Student: The target is a C-type lectin domain-containing protein from fruit flies of the ananassae subgroup. The site includes a helix and an extended stretch near the C-terminus.

Its sequence is: MGKVNWHAASSKCGALGGELMVLDDYEDYLKTTMFLKSQGLLASEDWKNSLWAGIHRLGNGVDFRKSKNGEDPFLPWVPGEPNNGNPEEACVAFGNYLKTNGYIDFQCTSENPYVCQHPKIRENYLCIKREYFVETIF

The starting minibinder, of 84 residues, is: GNSSIDLVKPDEKEIVKALKKAKKKKLVLIPVPSKKELIKIIKIIIKIFLKSGASELQIDSTRFDFNGDGGALYSIEVVLIDNN

Modelled complex:
Amino acid sequence: MGKVNWHAASSKCGALGGELMVLDDYEDYLKTTMFLKSQGLLASEDWKNSLWAGIHRLGNGVDFRKSKNGEDPFLPWVPGEPNNGNPEEACVAFGNYLKTNGYIDFQCTSENPYVCQHPKIRENYLCIKREYFVETIF
Amino acid sequence: GNSSIDLVKPDEKEIVKALKKAKKKKLVLIPVPSKKELIKIIKIIIKIFLKSGASELQIDSTRFDFNGDGGALYSIEVVLIDNN
Repeated sequence: MGKVNWHAASSKCGALGGELMVLDDYEDYLKTTMFLKSQGLLASEDWKNSLWAGIHRLGNGVDFRKSKNGEDPFLPWVPGEPNNGNPEEACVAFGNYLKTNGYIDFQCTSENPYVCQHPKIRENYLCIKREYFVETIF
Repeated sequence: GNSSIDLVKPDEKEIVKALKKAKKKKLVLIPVPSKKELIKIIKIIIKIFLKSGASELQIDSTRFDFNGDGGALYSIEVVLIDNN
């Protein structure tokens, strides 16, 4: 599994046409956690196996913001995080830590695995209502 | 509705079982390993919907890439709504 610093991970996702993973809300947190677990990506409680996310506070050293657009993110921290013991812990990763899944702040130079999301235009959204269904179309 | 989310394997028998138990609204999450499999699973879900008598089917999927290795994975969310 490739481990890179936060900046390299962010650049790689951008090169693939996506972005580092970001959780939109509590429902997205639940779904994404279940998905990542199903893929074996949250099995380790080693913090260096936490997955880089598209959130940092490098802008002003205080406020965690989405790297894509600077908006306020939904922040499901593991208990006791963010830990401000090291002021260089300006980047965020998602992992399994202290028996909890959630965000953890890390030094941006830490070498962690990462997940890219392709959230641009929900490409496979489909809604079918029975009352509008024409048998011969399907 | 129930606020729980069922994680379901991308296998026809498992999807049939999960969606047969749908009541008014049910959210099912299906991890799928490729776009080819995504299309197959969507077709299965549509067939189940058509036989179910449910009022509405919603399918949404998200693409993930891990470590940039090109092993794209898909998360399929299925909502089956019964307005009976």

How do they meet?

Tutor: All structures and binding outcomes here are computed, not measured. The binder's third strand pairs with that extended stretch, while its sheet faces the target helix. Each variant is compared with the parent sequence, the best design so far.

Student: Binder Pro31, in strand 2, rests on target Phe35. Does Pro31 to Gln make a weaker binder?

Tutor: No, predicted binding is about unchanged. Gln only grazes target Lys31, Met34 and Phe35, and the binder shifts, trading some contacts for others. The parent sequence stays.

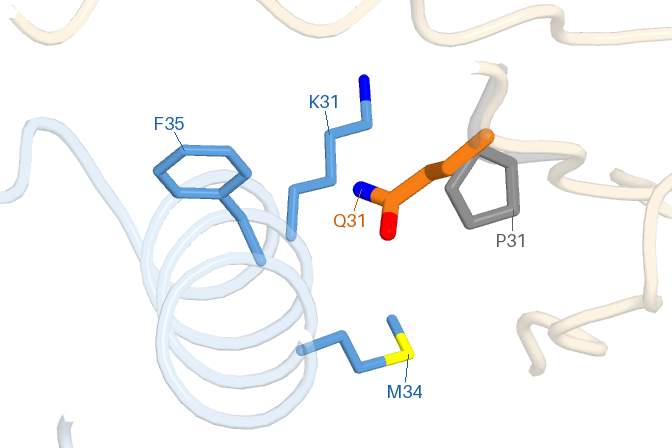
Pro31 to Gln, with the old binder overlaid on the new pose, the old side chain gray, the new orange, and target Lys31, Met34 and Phe35 blue. Only one of the repeated predictions is pictured each time, with dashes for its possible hydrogen bonds; only those that persist from model to model count as bonds in the text.

Student: Binder Glu77, in strand 4, forms a salt bridge with target Lys31. How would Glu77 to Asp fare?

Tutor: Likely on par, so Glu stays. Asp keeps the bridge, suggesting that a shorter acid still reaches.

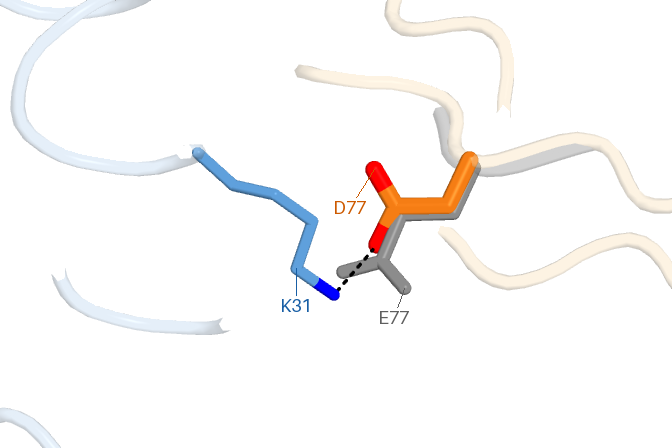
Glu77 to Asp beside target Lys31.

Student: In strand 3, binder Leu57 meets target Ile128 through both backbone and side chain. Does Leu57 to Met outperform the parent sequence?

Tutor: No, they are predicted to perform alike. Met, also hydrophobic, preserves both contacts and is not adopted.

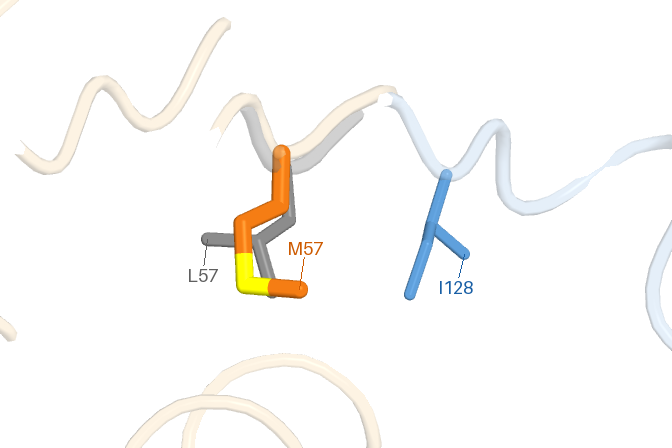
Leu57 to Met beside target Ile128.

Student: Further along, binder Phe64 touches target Phe35, Val115 and Gln117. True or false: Phe64 to Tyr would boost affinity.

Tutor: False; computed affinity stays level. The ring keeps the same partners, and its hydroxyl apparently adds little. Phe remains.

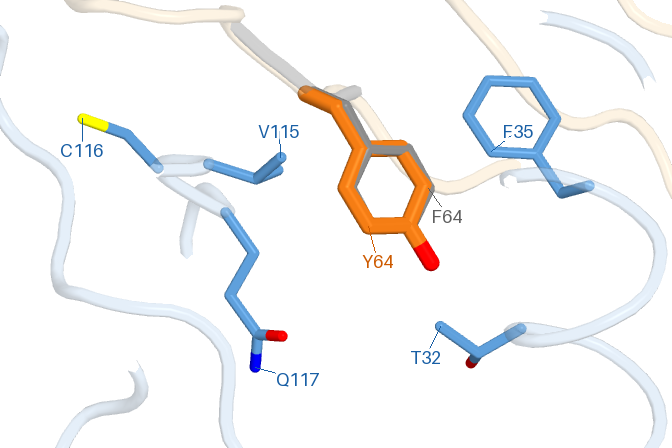
Phe64 to Tyr among target Phe35, Val115 and Gln117.

Student: Binder Gln58, in strand 3, skims target Tyr125, Leu126 and Cys127. Does Gln58 to Asn raise, lower or preserve binding?

Tutor: It preserves predicted binding. Asn hydrogen-bonds to Tyr125 and lies against Cys127, but these contacts bring no clear gain, so Gln stays.

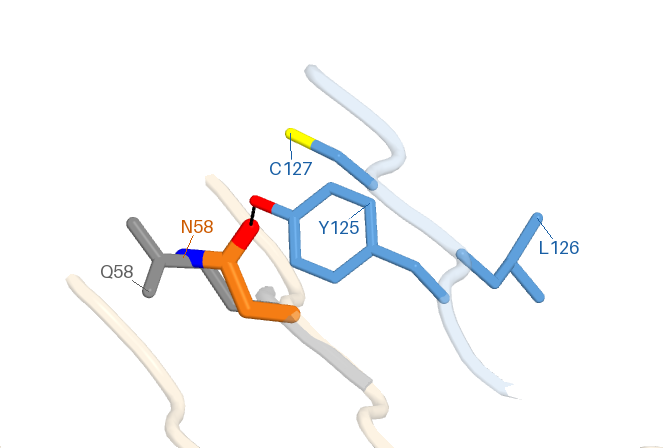
Gln58 to Asn near target Tyr125, Leu126 and Cys127.

Student: Does Glu77 to Arg, replacing the binder's salt-bridge partner for target Lys31, undermine the parent sequence?

Tutor: Yes, it is predicted to bind worse and is dropped. No reliable pose emerges, but placing a positive charge near a lysine plausibly turns attraction into repulsion.

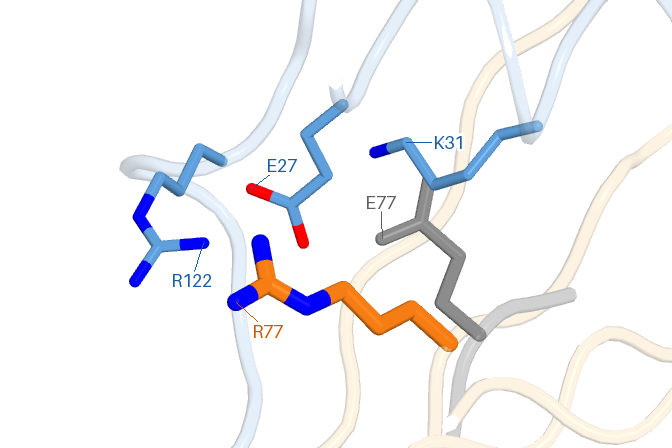
Glu77 to Arg with target Glu27, Lys31 and Arg122.

Student: Back to binder Pro31, against target Phe35. Does Pro31 to Gly weaken binding?

Tutor: Yes, the prediction is weaker, with an uncertain placement, so Pro stays. Since Gln is tolerated, the ring itself seems dispensable. Having no side chain at all may leave a gap or loosen the strand.

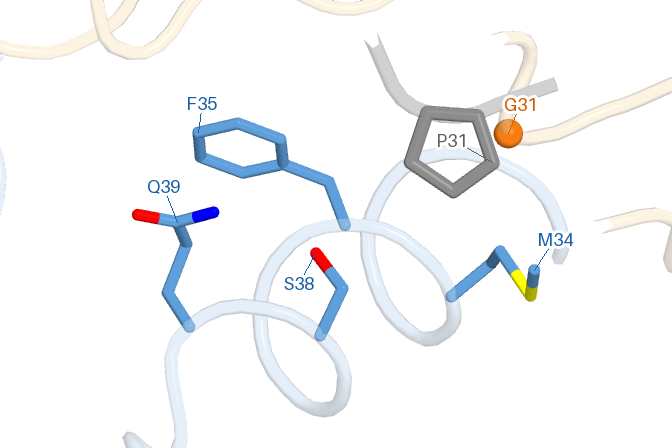
Pro31 to Gly with target Met34, Phe35, Ser38 and Gln39.

Student: Binder Leu50, in helix 2, contacts target Phe133, and its backbone hydrogen-bonds to target Arg130. Were the binder to carry Leu50 to Phe, how would it fare?

Tutor: Likely level with the parent sequence, which stands. Both contacts persist, and binder Gln58 settles against target Tyr125. There seems to be room for a ring, but no reward.

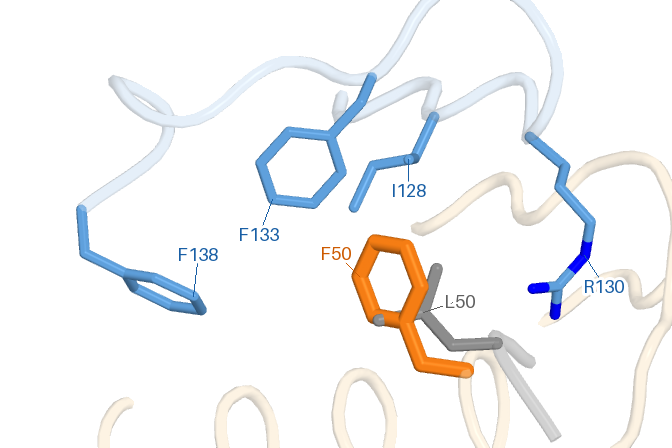
Leu50 to Phe near target Ile128, Arg130 and Phe133.

Student: Binder Ile59, in strand 3, pairs backbones with target Leu126 and packs against it. Does Ile59 to Leu do better?

Tutor: No, modelled binding is similar, so Ile stays. The packing is lost while the backbone hydrogen bond survives, so the pairing may matter more here.

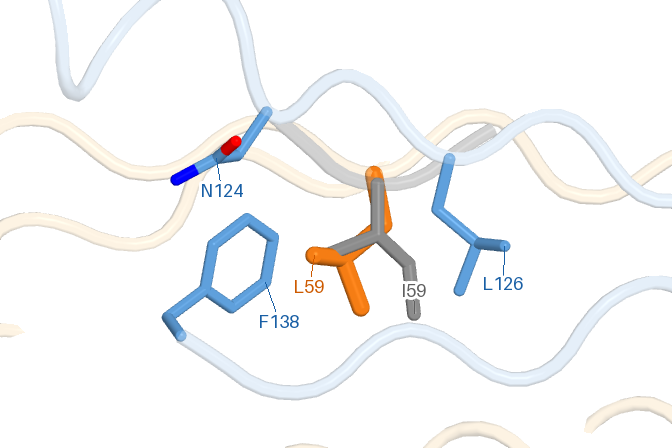
Ile59 to Leu near target Asn124, Leu126 and Phe138.

Student: Binder Gly53, in a loop, hardly reaches target Arg130. True or false: Gly53 to Pro increases affinity.

Tutor: False; expected affinity holds steady. Pro is just as peripheral. Backbone hydrogen bonds appear from binder Ser52 to target Arg130 and from binder Ser61 to target Asn124, without evident benefit. Gly remains.

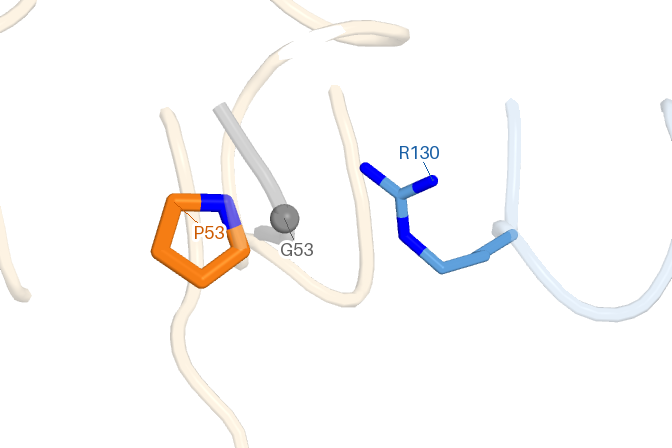
Gly53 to Pro beside target Arg130.

Student: Consider Leu29 to Ala in binder strand 2, where Leu leans on target Lys31. Does it raise, lower or preserve binding?

Tutor: It lowers predicted binding and is discarded. The pose is too uncertain to read, but Ala is probably too short to cover the lysine's hydrocarbon stem.

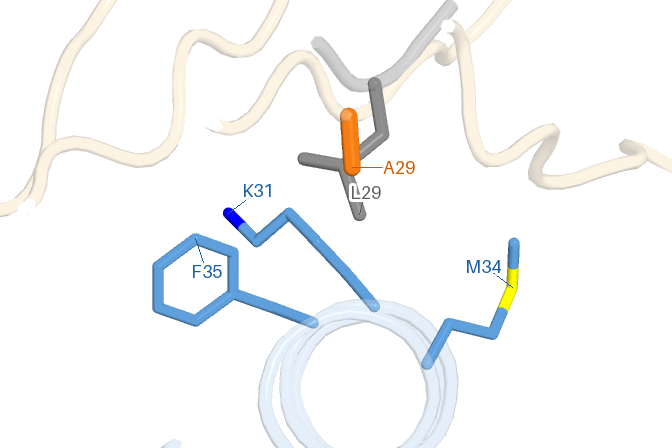
Leu29 to Ala with target Lys31, Met34 and Phe35.

Student: Binder Ser75, in strand 4, sits against target Phe35. Does Ser75 to Leu undermine the interface?

Tutor: No, it builds on it, with a large predicted gain. Leu also contacts Phe35, while binder Leu7 gains contact with target Met34 and binder Gln58 with target Tyr125. A larger, nonpolar side chain probably covers the aromatic ring better than a small hydroxyl does. This becomes the parent sequence.

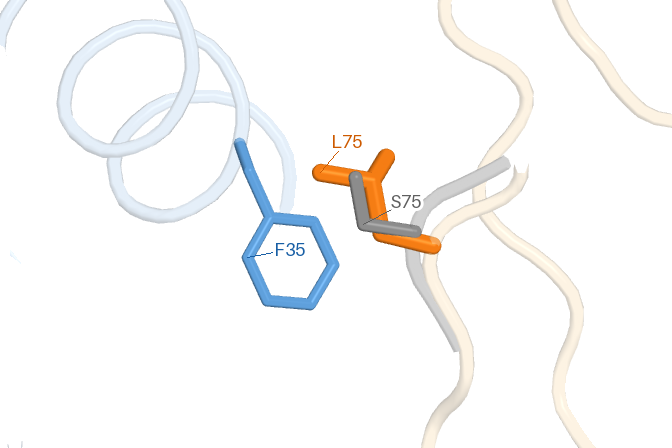
Ser75 to Leu beside target Phe35.

Student: Binder Glu77 now forms salt bridges with target Lys31 and Lys120. Does Glu77 to Trp make a weaker binder?

Tutor: Yes, far weaker in the prediction, so Glu stays. Trp still lies against Lys31, but both bridges vanish, and binder Asn67 loses contact with target Pro113. Bulk apparently cannot replace negative charge here.

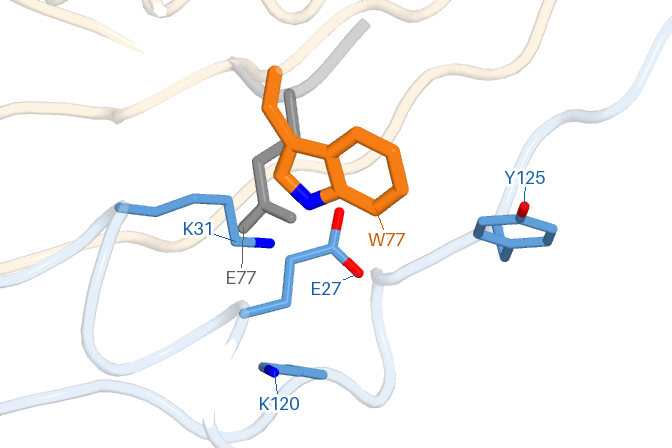
Glu77 to Trp among target Glu27, Lys31, Lys120 and Tyr125.

Student: In this parent sequence, binder Ser61 in strand 3 only brushes target Lys120 and Asn124. Does the Ser61 to Asn variant outperform it?

Tutor: Yes, it is predicted to bind better. Asn packs against target Asn124, perhaps because its longer polar side chain spans the gap. The mutation is carried forward.

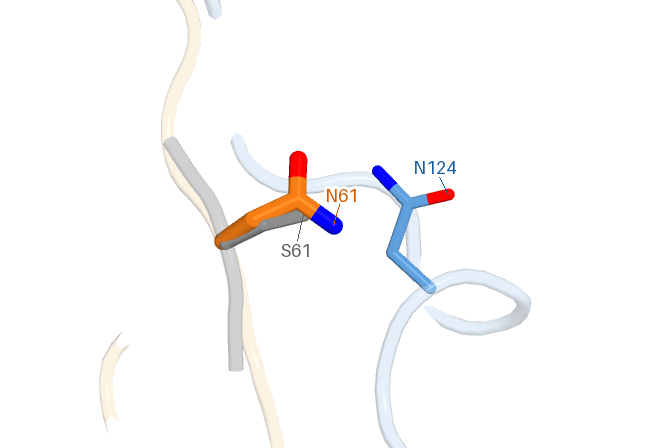
Ser61 to Asn beside target Asn124.

Student: Binder Leu73, in strand 4, touches target Phe35 and Gln39. True or false: Leu73 to Val would boost affinity.

Tutor: True, computed affinity goes up, and Val joins the parent sequence. It keeps Phe35 but loses Gln39, and binder Asn61 comes away from target Asn124, so the contacts do not explain the gain. Valine's preference for strands may contribute.

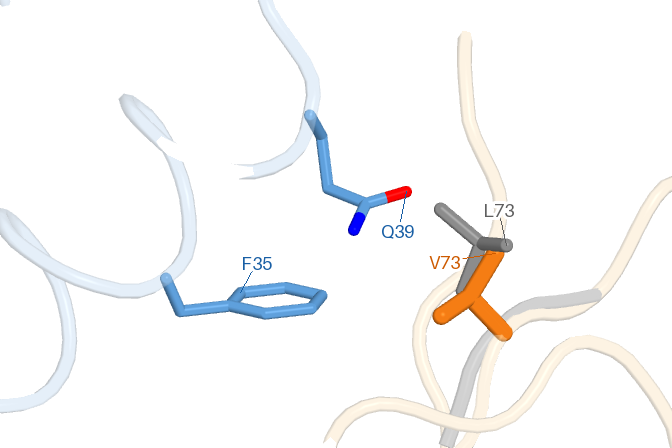
Leu73 to Val near target Phe35 and Gln39.

Student: Binder Gln58 now rests on target Tyr125. What does Gln58 to Glu do to binding?

Tutor: It is predicted to preserve it. Glu keeps that contact, and binder Asn61 regains target Asn124. The charge seems to matter little, and Gln stays.

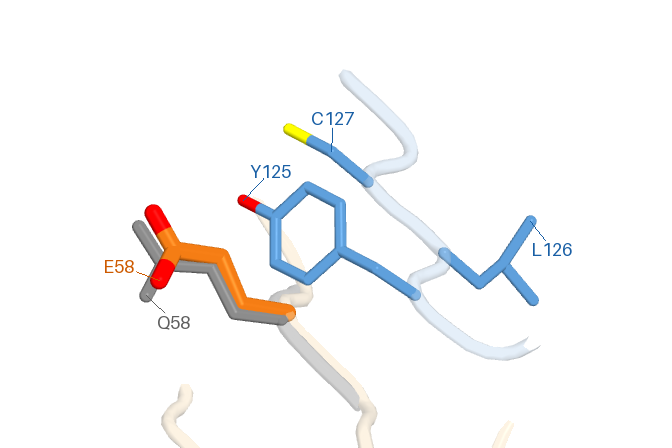
Gln58 to Glu near target Tyr125, Leu126 and Cys127.

Student: Which design is best overall?

Tutor: The one combining Ser75 to Leu, Ser61 to Asn and Leu73 to Val. It is predicted to bind far better than the start, with a confidently modelled interface.

Its sequence is: GNSSIDLVKPDEKEIVKALKKAKKKKLVLIPVPSKKELIKIIKIIIKIFLKSGASELQIDNTRFDFNGDGGAVYLIEVVLIDNN

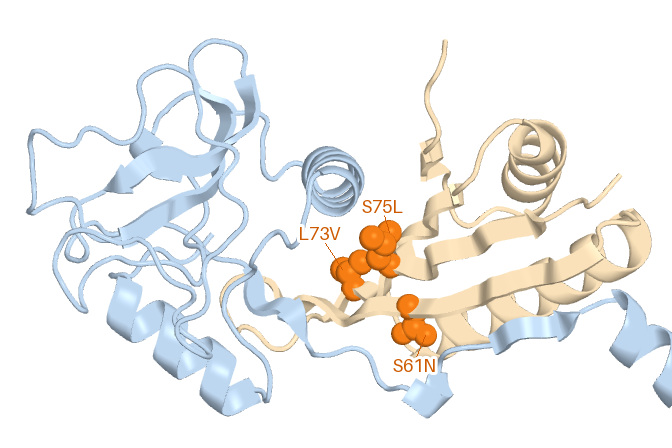
The final complex, with the target pale blue, the binder pale orange, and binder Asn61, Val73 and Leu75 as orange spheres.

Student: So what does this target want from a binder?

Tutor: The predictions favor nonpolar cover for target Phe35. Leu at binder position 75 does far better than Ser, and Val at 73 beats Leu, with binder Leu7, Pro31, Phe64 and Phe66 completing the patch. They also favor an acid at binder position 77, facing target Lys31 and Lys120, along with binder Leu29 against that Lys31, and Asn over Ser at 61.

Backbone hydrogen bonds along binder Ser55 to Asn67 hold the target's extended stretch, from Tyr114 to Arg130. The conservative mutations at binder positions 57, 58, 59 and 64 leave predicted binding about level, so an extra contact alone is no promise of improvement. The substitutions to avoid in the binder are Arg or Trp at 77, Ala at 29 and Gly at 31.